# Fitting a nanobody to a nucleotidyltransferase domain

How can one binder cover an exposed methionine while satisfying the charged side chains and backbone groups beside it? This is the problem posed by a site on the polymerase beta nucleotidyltransferase domain-containing protein from Synergistales, where a helix, an acidic loop and a strand lie together.

Target sequence: MPESRVQKLQTFFMGEENVRLAFLIGSFAAGTARPDSDVDVAVLFGRVPDYMDVLGLRDRLSVLMEREADLVVLNDAGPVIRMQVLKTGIRLRAEQGAYEKFFVRTVNEYDDLKQIRAPIEEAVLRKKIYA

Starting nanobody: QVQLVESGGGLVQAGDSLRLSCAASGLTLSDNALGWFRQAPGREREFVASIRKSGSTSYGTDSVKGRFAISRDNAKNTMYLQMNSLKPEDTAVYYCAALERPSTTTYAVYWGQGTQVTVSS

Residues are numbered sequentially along each chain, without an antibody numbering scheme. All structures, and all judgments of stronger or weaker binding, are computed rather than measured.

In the starting model, the binder's A33, F37, S50 and L99 surround M14 on the target helix. CDR2 meets the target loop around E17 and the stretch from R93 to Q96, while CDR3 reaches target F12 and E16. Each candidate is made from, and compared with, the best design so far, called the parent.

## Around the methionine and along the strand

The A97->Q change, at the base of CDR3, is predicted to hurt binding. The parent's alanine only grazes target M14, and the candidate has no reliable pose. A longer, polar side chain may be hard to accommodate beside the methionine. The starting design remains the parent.

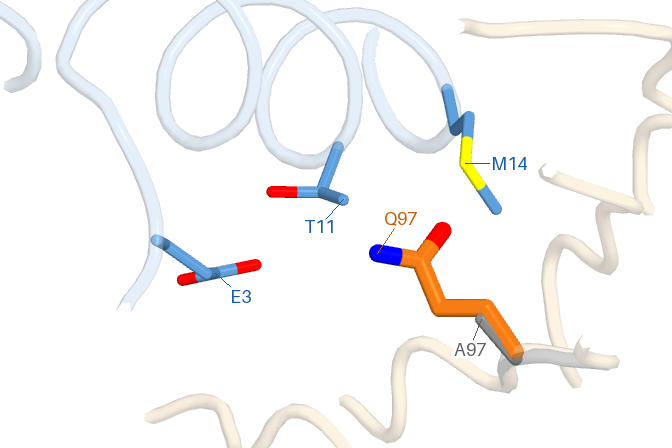
A97->Q is overlaid on the parent's pose, with the old side chain gray, the new one orange, and target E3, T11 and M14 blue. Each close-up shows one of several predicted models, with close polar atoms joined by dashes; the text goes by what most predictions agree on, which may be fewer bonds.

The expected effect of L34->Y + S56->N + Y59->F on affinity is detrimental. In CDR2, S56 hydrogen bonds to target R93 and E95, an arrangement that asparagine may not reproduce. L34 in CDR1 and Y59 in CDR2 make only marginal contact. The candidate cannot be placed confidently, so the cause stays open, and all three mutations are dropped.

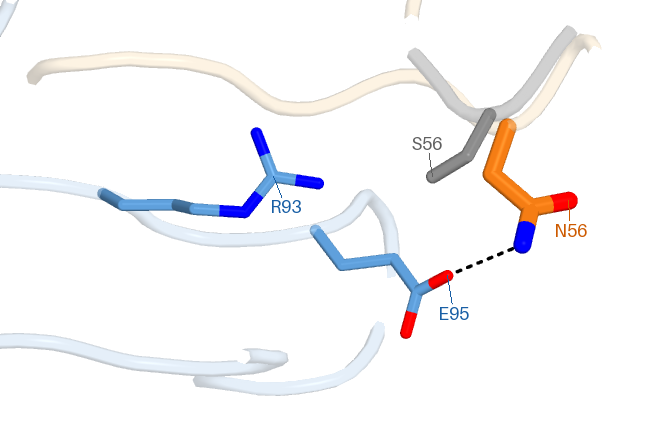
S56->N is shown with target R93 and E95.

The S58->A variant probably binds more strongly, according to the model. This CDR2 serine rests against target R93 and hydrogen bonds to the backbone of target A94. Alanine keeps the packing and gives up the bond, which suggests that the hydroxyl does not repay the cost of removing it from water. This candidate becomes the parent.

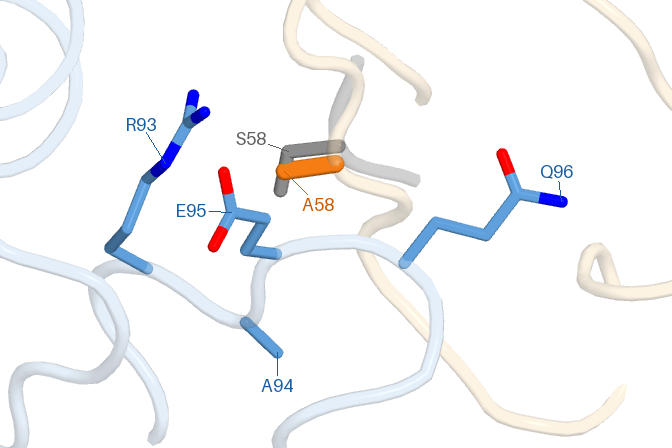
S58->A is shown beside target R93, A94, E95 and Q96.

## CDR3 and the acidic loop

On the computed evidence, A33->S + Y59->F + Y107->W is a large loss for binding. In the parent, A33 of CDR1 lies against target M14, Y59 against target Q96, and Y107 of CDR3 against target F12. Serine adds polarity near the methionine and tryptophan demands more room, but without a dependable pose neither can be singled out. The parent is kept.

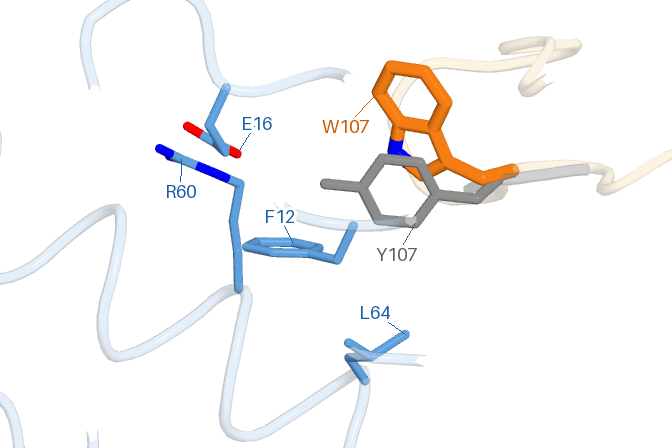
Y107->W is overlaid on the parent's pose near target F12, E16, R60 and L64.

The R52->T + A58->K + T104->Y change is predicted to hurt binding severely. R52 in CDR2 hydrogen bonds to the target backbone at F13, M14, E16, E17 and V19, a network that threonine is too short to span. Lysine at 58 would also bring positive charge toward target R93, while T104 in CDR3 only brushes target R60. No convincing pose emerges, and the set is discarded.

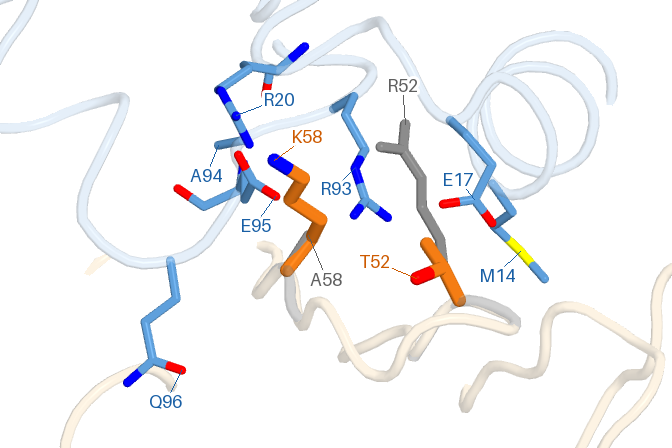
R52->T + A58->K is overlaid on the parent's pose among target residues including M14, E17 and R93.

The computed effect of T104->P on affinity is beneficial. Proline, like threonine, makes only glancing contact with target R60. Elsewhere, binder S56 gains packing against target E95, while binder F37 and V109 lose theirs against target Q10 and T11, respectively. These shifts do not explain the gain, although proline may stiffen CDR3 in a useful shape. The new parent carries A58 and P104.

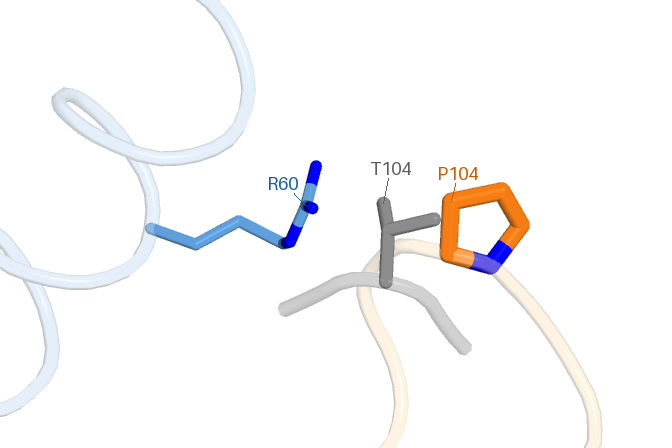
T104->P is shown with target R60.

The R52->G variant is expected to bind far less strongly. Glycine removes the side chain that bonds to the target loop's backbone and lies against target E17 and R93, and the model finds no settled pose. Because this mutation stands alone, it supports a central role for the arginine, despite the like charge of nearby target R93. Added backbone flexibility may contribute to the loss. R52 stays.

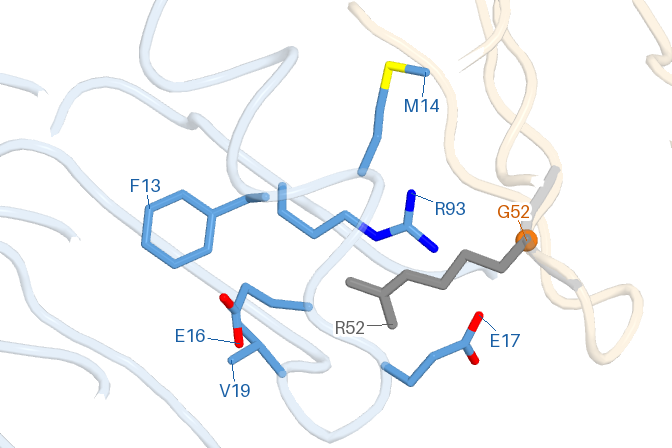
R52->G is overlaid on the parent's pose with target F13, M14, E16, E17, V19 and R93.

## The CDR2 turn and strand

As modelled, L34->I + Y59->S + A108->S is a large loss for binding. L34 and Y59 are peripheral in the parent, A108 in CDR3 makes no stable contact, and none of the replacements holds on to the target. Elsewhere, binder K53 and S56 lose hydrogen bonds to target E17 and R93, respectively, and binder F37 leaves target Q7. The damage appears indirect, and the parent is unchanged.

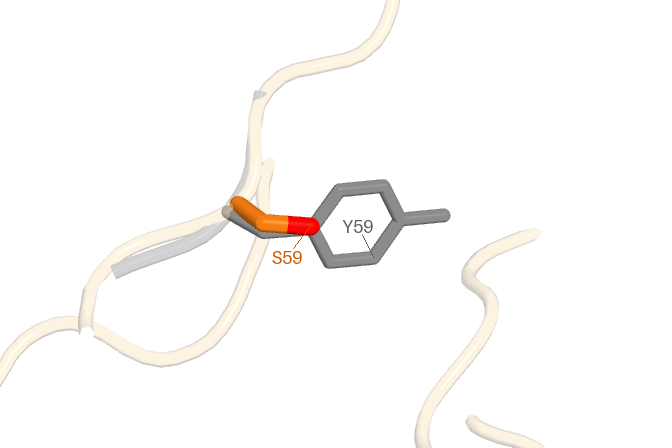
Y59->S is shown with the parent laid onto the candidate's pose and no target residue near enough to draw.

The S54->Y change is predicted to hurt binding greatly. In the CDR2 turn, serine hydrogen bonds to target E17. Tyrosine also has a hydroxyl, but carries it beyond a bulky ring, probably too far out to make the same bond. The candidate lacks a trustworthy pose, and S54 is retained.

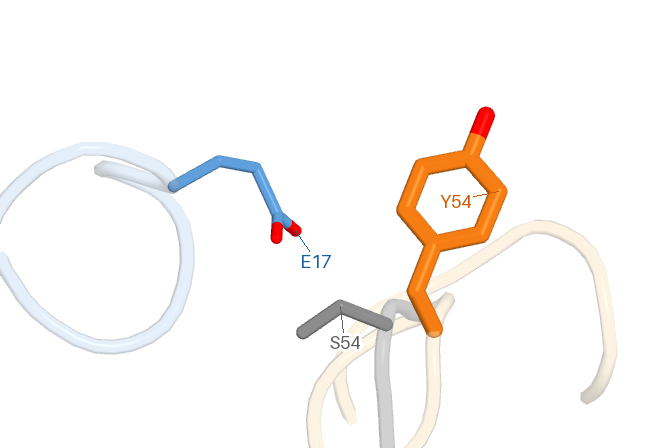
S54->Y is shown with target E17.

The expected effect of Y59->N on affinity is detrimental. Whereas tyrosine skims target A94 and Q96, asparagine forms a backbone-to-backbone hydrogen bond with A94. However, binder S56 loses its bond to target R93, and binder Y107 its packing against target F12. The new bond apparently fails to offset these losses, so the parent stands.

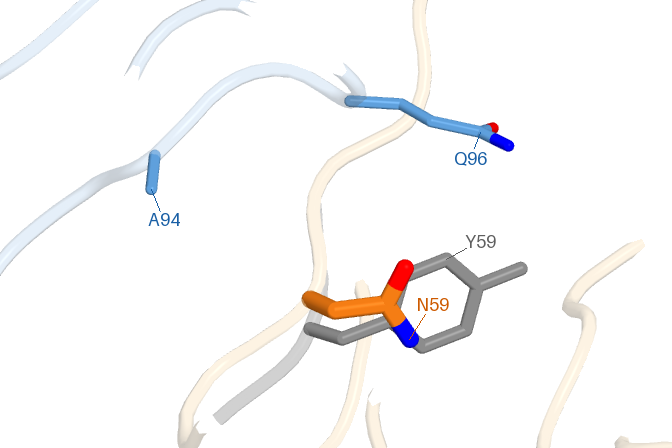
Y59->N is shown with target A94 and Q96.

The G35->I + T57->N + A58->E variant probably binds much less strongly, by prediction. G35 in CDR1 lies at the fringe of target M14, T57 pairs its backbone with that of target Q96, and A58 rests on target R93. Glutamate might seem a natural partner for that arginine, but opposite charges help only if the side chains fit. Crowding at 35 or 58 is plausible, though no reliable pose confirms it. None of these mutations is kept.

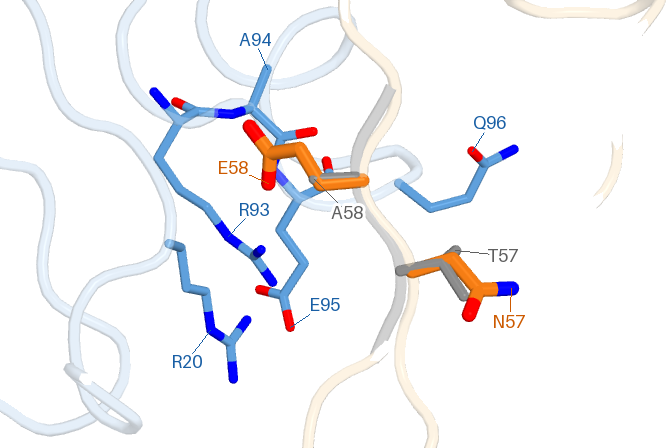
T57->N + A58->E is overlaid on the parent's pose near target R20 and R93 through Q96.

Judging by the computation, L34->I + A58->G + Y59->S is a gain for binding. I34 remains marginal to target M14, G58 only lightly meets target R93 through Q96, and S59 forms a backbone-to-backbone hydrogen bond with target A94. In the binder's framework, F47 gains packing against target M14 and R93, and F37 trades target Q7 for Q10. Binder S56 loses a hydrogen bond to target R93 and its packing against target E95.

The same mutations at 34 and 59 fare badly when accompanied by A108->S. Glycine at 58 may let the strands settle together, or serine at 108 may be harmful; the comparison cannot separate these explanations. I34, G58 and S59 join P104 in the new parent.

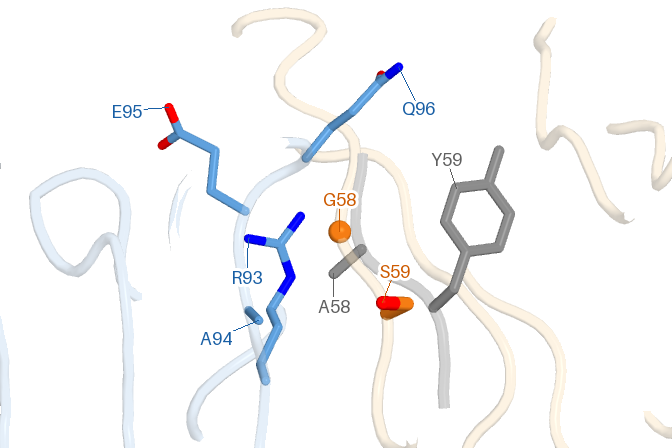
A58->G + Y59->S is shown along target R93, A94, E95 and Q96.

## Side chains across CDR2 and CDR3

The K53->Q change is predicted to hurt binding sharply. K53 hydrogen bonds to target E17 through its backbone, whereas glutamine makes no lasting contact, and binder R101 also loses its packing against target F12. A backbone bond can thus depend on the side chain, perhaps here through loop shape or lysine's attraction to an acidic surface. K53 is retained.

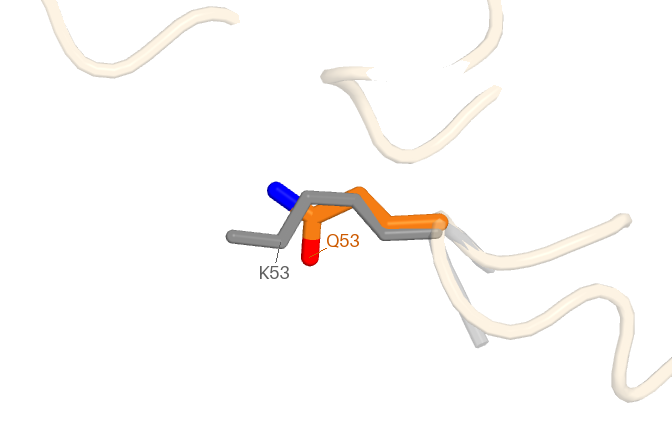
K53->Q is shown with the parent laid onto the candidate's pose and no target residue within drawing distance.

The computed effect of G58->S + S59->Y + P102->I on affinity is strongly detrimental. Two mutations restore the starting residues where the parent's backbone pairs with target A94. The third removes a CDR3 proline that has no persistent target contact. Either strand pairing or loop shape could suffer, but the pose is too uncertain to tell. The parent is kept.

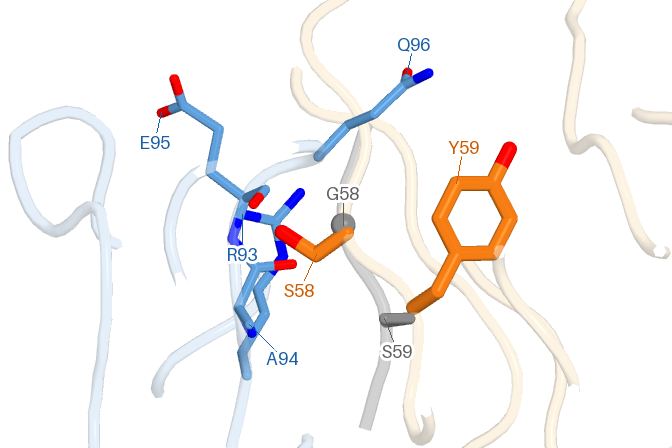
G58->S + S59->Y is overlaid on the parent's pose beside target R93 through Q96.

The S50->F + I51->Y + Y107->F variant is expected to bind far less strongly. S50 in CDR2 touches target M14 and hydrogen bonds to target R93, so phenylalanine removes a polar partner and may crowd the methionine. I51 has no regular target contact, and Y107 lies against target L64 in this parent. With three mutations and no secure pose, the cause is unresolved, and the set is dropped.

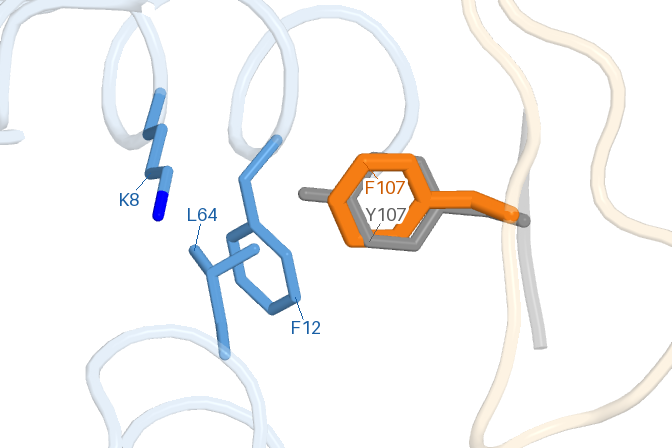
Y107->F is overlaid on the parent's pose with target K8, F12 and L64.

## The whole interface

The best design carries L34->I + S58->G + Y59->S + T104->P. It is predicted to bind far more strongly than the starting nanobody, and its interface is modelled with confidence.

Final sequence: QVQLVESGGGLVQAGDSLRLSCAASGLTLSDNAIGWFRQAPGREREFVASIRKSGSTGSGTDSVKGRFAISRDNAKNTMYLQMNSLKPEDTAVYYCAALERPSPTTYAVYWGQGTQVTVSS

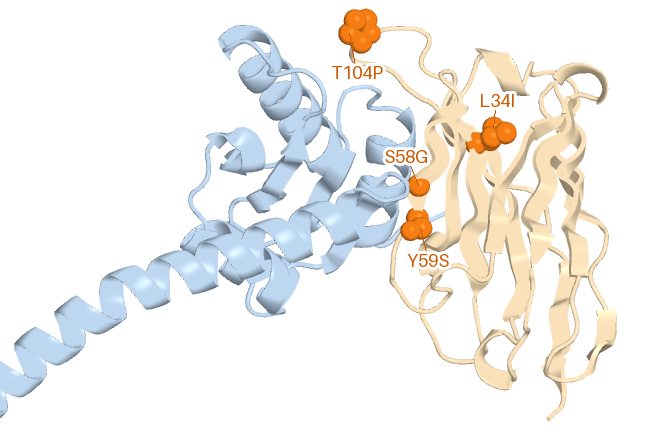
The final complex is shown with the target pale blue, the binder pale orange, and side chains that differ from the start as orange spheres.

The predictions favor a largely nonpolar cradle for target M14, formed by the binder's A33, F37, F47 and L99, with the small, polar S50 also reaching target R93. Binder V109 and W111 cover target T11, and binder Y107 covers target L64.

At the acidic loop, they favor a binder with arginine at 52 to engage the target backbone, and lysine at 53 and serine at 54 to hold target E17. Single mutations support each of these choices. Binder R101 adds a salt bridge to target E16.

Along the strand, they favor small binder residues, with glycine at 58 and serine at 59 succeeding in combination with I34, and with the backbones of 57 and 59 pairing with target Q96 and A94. Proline is preferred to threonine at binder position 104, despite little contact.

The predictions argue against shortening the binder's R52, neutralizing K53 or putting a large ring at 54. Less certainly, because those mutations come in groups, they also disfavor bulk at binder positions 35, 50 and 58. An extra hydrogen bond is worth pursuing only when the rest of the modelled interface accommodates it.